# Nanobody design against a bacterial DUF2200 domain-containing protein

Target sequence: MAPHRIFGMTFASIYPHYVAKVERKGHTVEELHTVITWLTGYDEAGIAQTLADERTMEDFFAQAPAMNPHTGLITGVICGVRVEEIEDPLMQQIRWMDKLVDEVARGKKMTSILRAPAA

Starting nanobody, numbered sequentially like the target: QVQLVESGGGLVQAGGSLRLSCAASGFTDGIGLMAWFRRAPGKEREFVAAILVSIGKTFYTDSVKGRFTISRDHAKNTVSLQMNSLRPEDTAVYYCAAVQFIRSGGYYSSRKYWGQGTRVTVSA

In silico complex, binder last:
Amino acid sequence: MAPHRIFGMTFASIYPHYVAKVERKGHTVEELHTVITWLTGYDEAGIAQTLADERTMEDFFAQAPAMNPHTGLITGVICGVRVEEIEDPLMQQIRWMDKLVDEVARGKKMTSILRAPAA
Amino acid sequence: QVQLVESGGGLVQAGGSLRLSCAASGFTDGIGLMAWFRRAPGKEREFVAAILVSIGKTFYTDSVKGRFTISRDHAKNTVSLQMNSLRPEDTAVYYCAAVQFIRSGGYYSSRKYWGQGTRVTVSA
Repeated sequence: MAPHRIFGMTFASIYPHYVAKVERKGHTVEELHTVITWLTGYDEAGIAQTLADERTMEDFFAQAPAMNPHTGLITGVICGVRVEEIEDPLMQQIRWMDKLVDEVARGKKMTSILRAPAA
Repeated sequence: QVQLVESGGGLVQAGGSLRLSCAASGFTDGIGLMAWFRRAPGKEREFVAAILVSIGKTFYTDSVKGRFTISRDHAKNTVSLQMNSLRPEDTAVYYCAAVQFIRSGGYYSSRKYWGQGTRVTVSA
């Protein structure tokens, strides 16, 4: 099976779309970076480095410092599919990020976006 | 035709300061991010600092935070790196990089450009 075209796209080519999406709805780059950091473990310098070294989406996730252990709590529809039902691991990681960014843009509370298991 | 030209490198004593400049020319589309990298002898090129042009947000690697300041000159399409409190460990060739965000025919891509580098030597 041929890999999805998005796997070879750079994170730098996707990132401006995320910025535009959240800012158009009155949300901030800081909120965007908060969800990216939660999902992947990249800090601010790490995000900048992935933009500057033109890391592909595949490498972006493969080299993530610490994928969040609670990503299984990310559910719902994005891009026409339910994220919890995606079988390809890389596609699921990409759609997890898409979902979290969409939730920032929709004004969901950060405490709800950053999933945590019940105590 | 796209060119990045660094300047401002040199020899300086520890504790001193230098200001690097990078002039960008030949870009037909907007530059999305400008950055400084450095390569010390025998090491791989490492990230130093970046500025996201659209919003002016700056980023730094931990080892330079508080000592280096990246800034963009609104008038001349240049980026500068003010390096204060220099240490011998900062000795390296410093490279300017620019990442151009490209949108064409429904496709998104990015293109990175490198300058030739400018040498910074910090003596003890």

All structures and binding outcomes here come from computation, and none has been measured.

## V99E and F101D

In the binder's CDR3, V99 rests on target A52, and F101 on target A12 and P16. Making both acidic is predicted to diminish binding greatly. No reliable pose emerges, possibly because charged groups are costly to bury against these nonpolar residues.

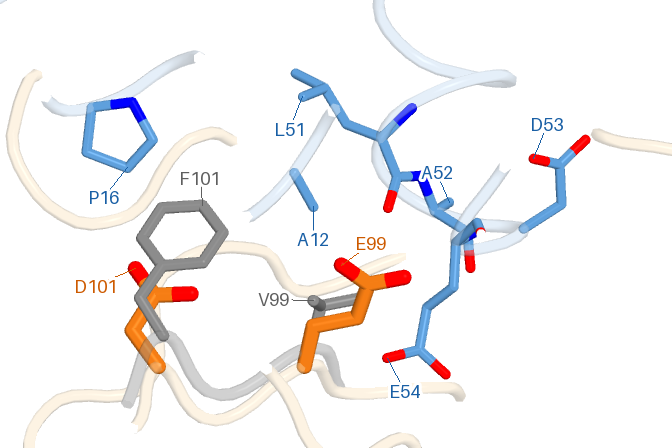
V99E and F101D overlaid on the earlier pose, with old side chains gray, new ones orange and target residues, including A12, P16 and A52, blue. Throughout, dashed lines are the polar contacts of just the one model drawn; the discussion ignores those that don't recur across predictions.

## K57Y and Y107G

Binder K57, in CDR2, forms a salt bridge with target E30 and touches H33, while Y107, in CDR3, contacts target R5. This variant is predicted to bind much more tightly and becomes the running best. Y57 lies across target V29, E30 and H33 and hydrogen-bonds to E44, whereas G107 makes no lasting contact. Broad ring packing may be worth more than the salt bridge, though either mutation could contribute.

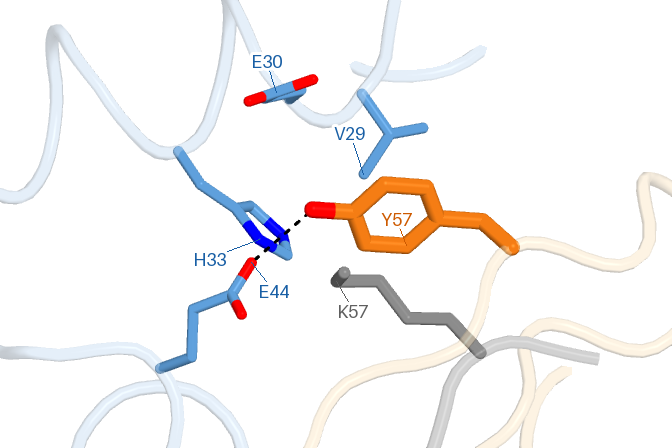
K57Y with target V29, E30, H33 and E44.

## L52V and Y108S

Binder L52, in CDR2, meets target Y15 and V29, and Y108, in CDR3, meets target S13 and H17. With both shortened, predicted binding is sharply reduced. V52 only grazes target Y15, while S108 keeps target S13 and hydrogen-bonds to H17. Lost packing at either site may outweigh the new bond.

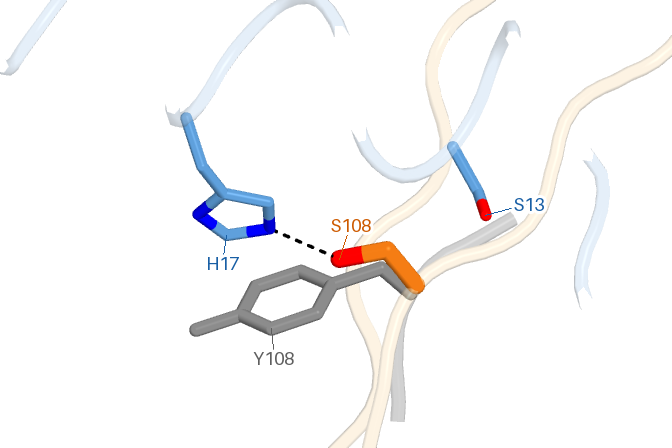
Y108S with target S13 and H17.

## Y57F, F101V and S110T

Binder Y57 covers target V29, E30 and H33 and bonds to E44. In CDR3, F101 now touches target Y15 and P16, and S110 touches target A12. The variant is predicted to bind far more weakly. Its placement is uncertain, so contacts cannot show which mutation is responsible.

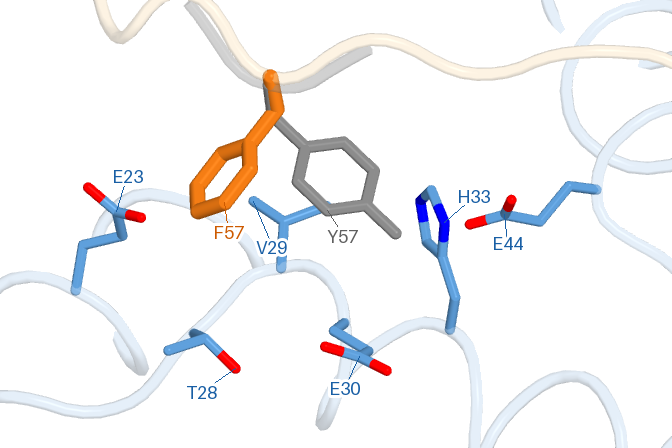
Y57F overlaid on the earlier pose, near target V29, E30, H33 and E44.

## F59N, F101Y and K112N

Binder F59, in CDR2, sits against target H33, E44 and A48, and F101 against target Y15 and P16. K112, in CDR3, touches target A52 and E54 and hydrogen-bonds to the A52 backbone. Together the mutations are predicted to diminish binding severely. No dependable pose results, and losing the nonpolar ring at 59 is just one plausible cause.

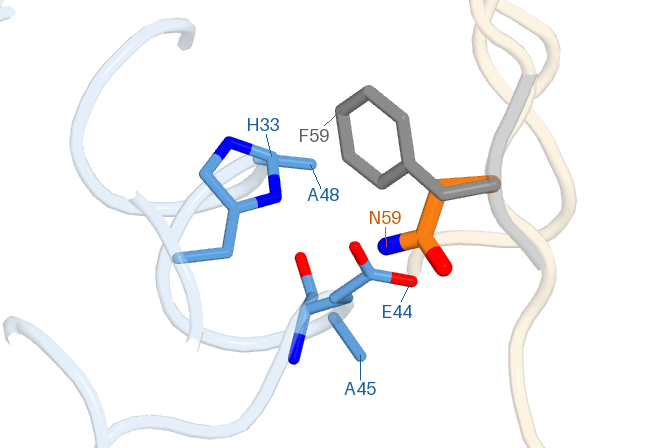
F59N overlaid on the earlier pose, near target H33, E44, A45 and A48.

## Y108I and S109K

Binder Y108 contacts target S13 and H17, while its neighbour S109 only brushes S13. Predicted binding is essentially unchanged, and neither mutation is kept. I108 settles against target P16 and H17, and K109 remains marginal, suggesting that position 108 can manage without a ring.

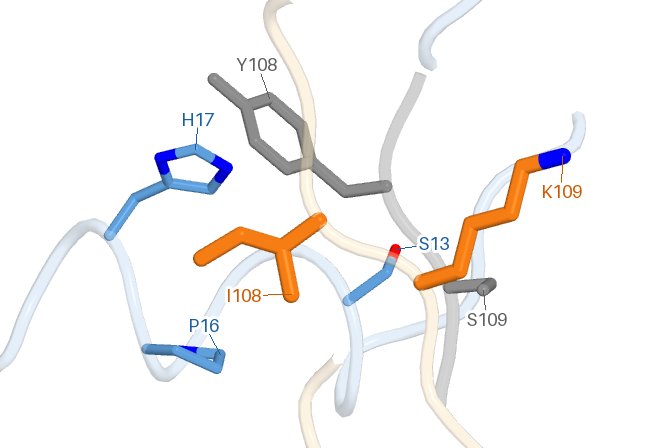
Y108I and S109K with target S13, P16 and H17.

## Y57M and F59I

The binder's Y57 and F59 rings together cover target V29, E30, H33, E44 and A48. Replacing both leaves predicted binding greatly reduced. M57 reaches only target E30, and I59 meets target E44, A45 and A48, so neither touches H33. Hydrophobicity alone seems insufficient for this pair, which may need flat rings.

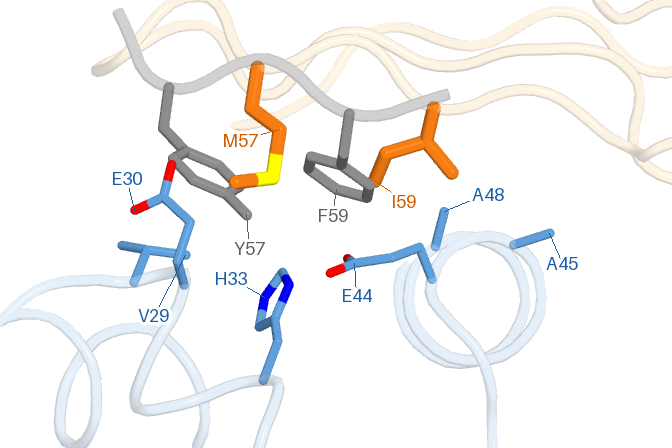
Y57M and F59I with target V29, E30, H33, E44, A45 and A48.

## Y57K and F101W

Binder Y57 spans target V29, E30, H33 and E44, and F101 leans on target Y15 and P16. This variant is predicted to bind more weakly. K57 regains the salt bridge to target E30 but loses the ring's other contacts. W101 retains its neighbours and adds a hydrogen bond to the target A12 backbone, making position 57 the likelier source of the loss.

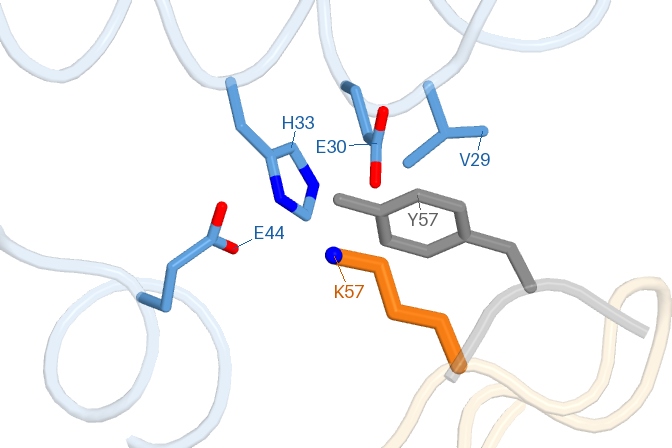
Y57K with target V29, E30, H33 and E44.

## I55V

Binder I55, in CDR2, touches target E23 and V29. Trimming it to valine is predicted to boost binding, and the variant becomes the running best. V55 keeps only target E23, while binder L52 gains target V19. The smaller side chain may let the loop settle differently in this background.

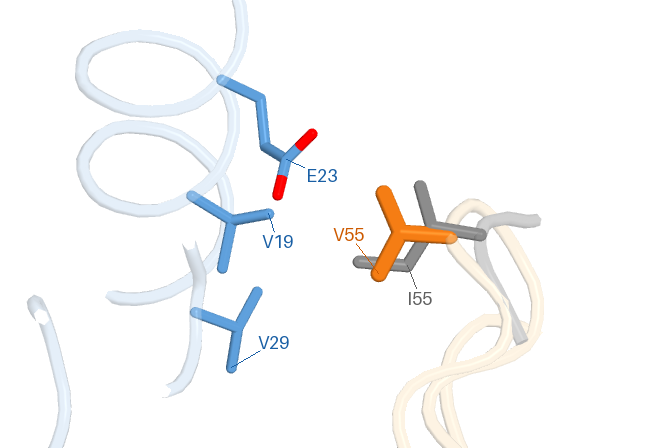
I55V with target V19, E23 and V29.

## L52I, Y108F and K112A

Binder L52 now contacts target Y15, V19 and V29, and Y108 contacts target S13, P16 and H17. Binder K112 touches target E54 and hydrogen-bonds to the A52 backbone. Predicted binding is improved, and all three mutations join the running best.

I52 keeps target Y15, and F108 keeps target H17. A112 fits against target A52 and E54, with a backbone hydrogen bond to E54. Binder V99 also gains target A52, and binder S110 hydrogen-bonds to target T10. Closer seating of CDR3 could explain the gain, but no single mutation can be credited.

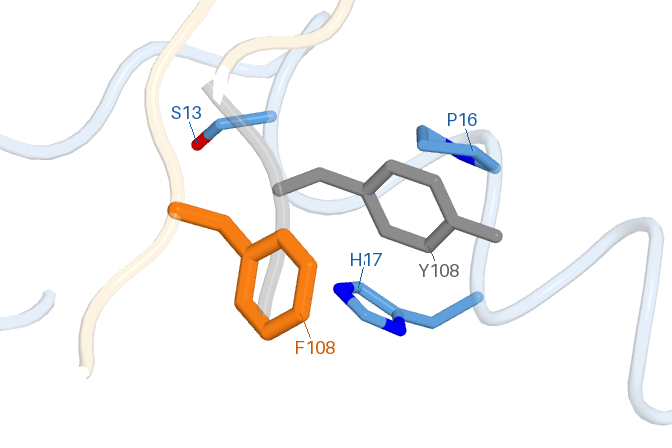
Y108F with target S13, P16 and H17.

## V55I

Binder V55, which touches target E23, returns to isoleucine. The variant is predicted to bind about as tightly, so valine stays. Binder I55 and I52 both reach target V29, while Y57 loses packing against target H33 and E44. These shifts may cancel, although the contacts do not clearly explain why valine's earlier advantage disappears.

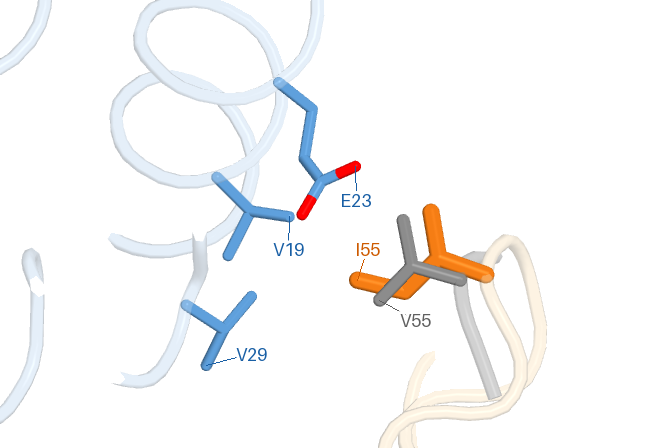
V55I with target V19, E23 and V29.

## Y57F

Binder Y57 lies against target V29, E30, H33 and E44, with a hydrogen bond to E44. Removing its hydroxyl leaves predicted binding about the same, and the running best keeps tyrosine. F57 touches only target V29 and E30, while binder I52 gains target V29 and V55 gains target V19. The hydrogen bond appears dispensable, which suggests that the earlier loss with Y57F involves its companions, F101V or S110T.

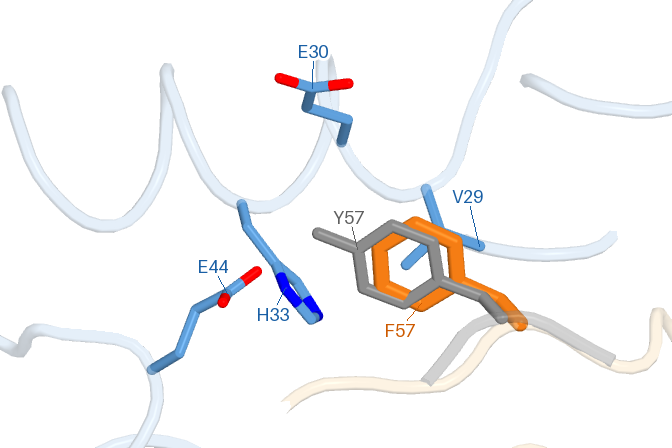
Y57F with target V29, E30, H33 and E44.

## Y57K

The same tyrosine, spanning target V29, E30, H33 and E44, now becomes lysine with no accompanying mutation. Predicted binding is strongly reduced. K57 touches only target V29 and forms no salt bridge. Set beside the phenylalanine result, this points to the aromatic ring as the important feature, despite the acidic residues nearby.

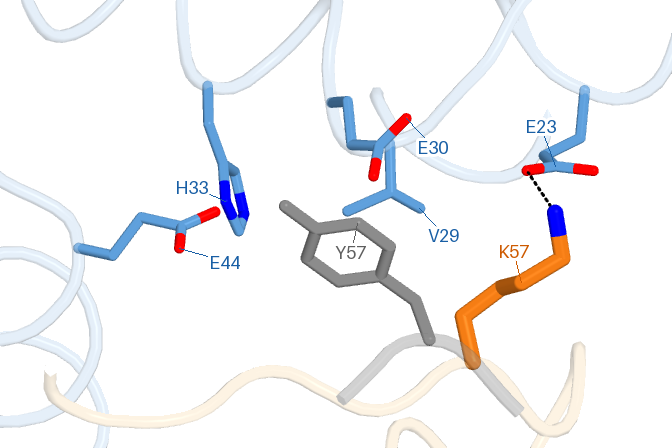
Y57K with target E23, V29, E30, H33 and E44.

## F59D and F108Q

Binder F59 rests on target H33, E44 and A48, and F108 on target H17. The polar replacements are predicted to diminish binding greatly. The complex cannot be modelled with confidence, but aspartate at 59 would plausibly both sacrifice packing and repel target E44.

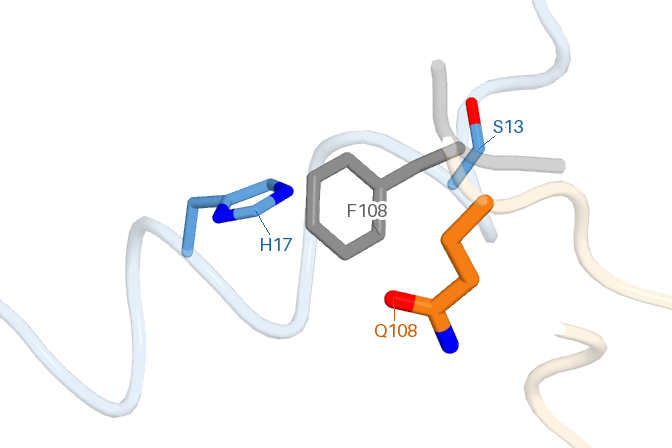
F108Q overlaid on the earlier pose, near target S13 and H17.

## F59R, F108S and A112K

Binder F59 adjoins target H33, E44 and A48, F108 meets target H17, and A112 nestles against target A52 and E54. This variant is predicted to bind much more weakly, and no trustworthy pose is found. A positive charge near target E44 does not rescue this combination, perhaps because all three sites lose nonpolar character.

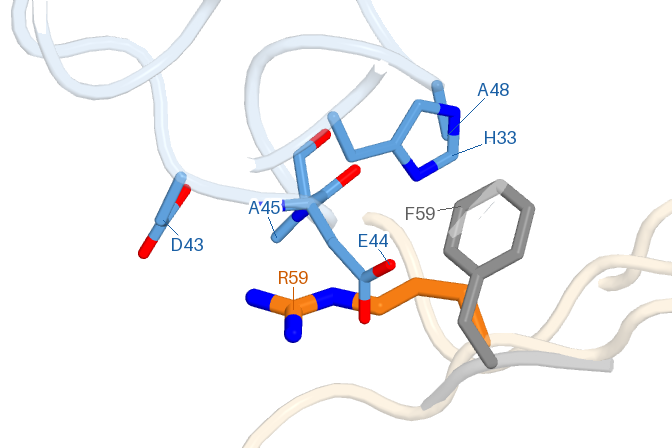
F59R overlaid on the earlier pose, near target H33, D43, E44, A45 and A48.

## F108W

Binder F108 contacts target H17. Enlarging the ring leaves predicted binding effectively unchanged, so phenylalanine stays. W108 touches target S13 as well as H17, suggesting that the site has room for extra bulk but gains little from it.

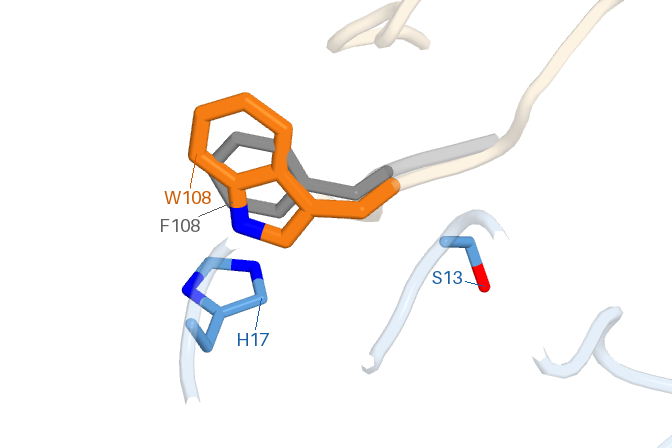
F108W with target S13 and H17.

## The final design

The overall best carries L52I, I55V, K57Y, Y107G, Y108F and K112A. It is predicted to bind far more tightly than the starting nanobody, with a confidently modelled interface.

Final sequence: QVQLVESGGGLVQAGGSLRLSCAASGFTDGIGLMAWFRRAPGKEREFVAAIIVSVGYTFYTDSVKGRFTISRDHAKNTVSLQMNSLRPEDTAVYYCAAVQFIRSGGGFSSRAYWGQGTRVTVSA

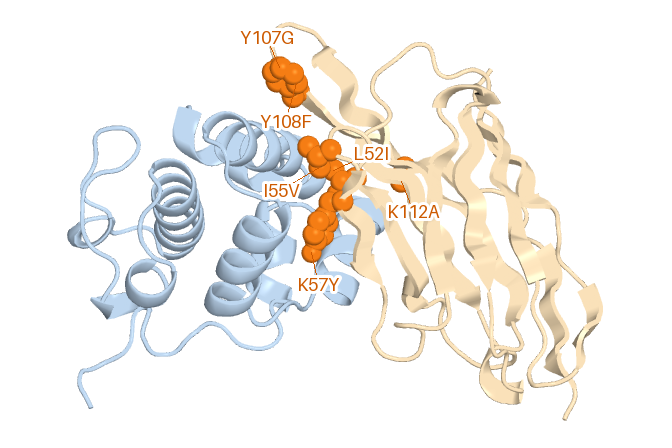
The final complex, with the target pale blue, the binder pale orange and side chains that differ from the start as orange spheres.

## What this target wants from a binder

The predictions favor aromatic packing against a mostly helical target surface. The clearest case is binder position 57, where tyrosine or phenylalanine lies over target V29 and E30. They also favor keeping F59 against target H33, E44 and A48, and F101 against target A12 and P16, although these positions change only alongside others.

Binder I52 on target Y15, and A112 on target A52 and E54, belong to a favorable combination, with V99 and S110 supporting CDR3. Position 55 accepts valine or isoleucine, and position 108 tolerates several bulky, largely nonpolar side chains near target H17. Framework F37, F47 and W114 cover target A45, A48, Q49 and A52, but remain untested.

The predictions argue against lysine at 57. They also disfavor combinations that remove the ring at 59, make 99 and 101 acidic, or shrink 52 and 108 together. Even beside the target's E30 and E44, modelled binding is better served by rings than by complementary charges.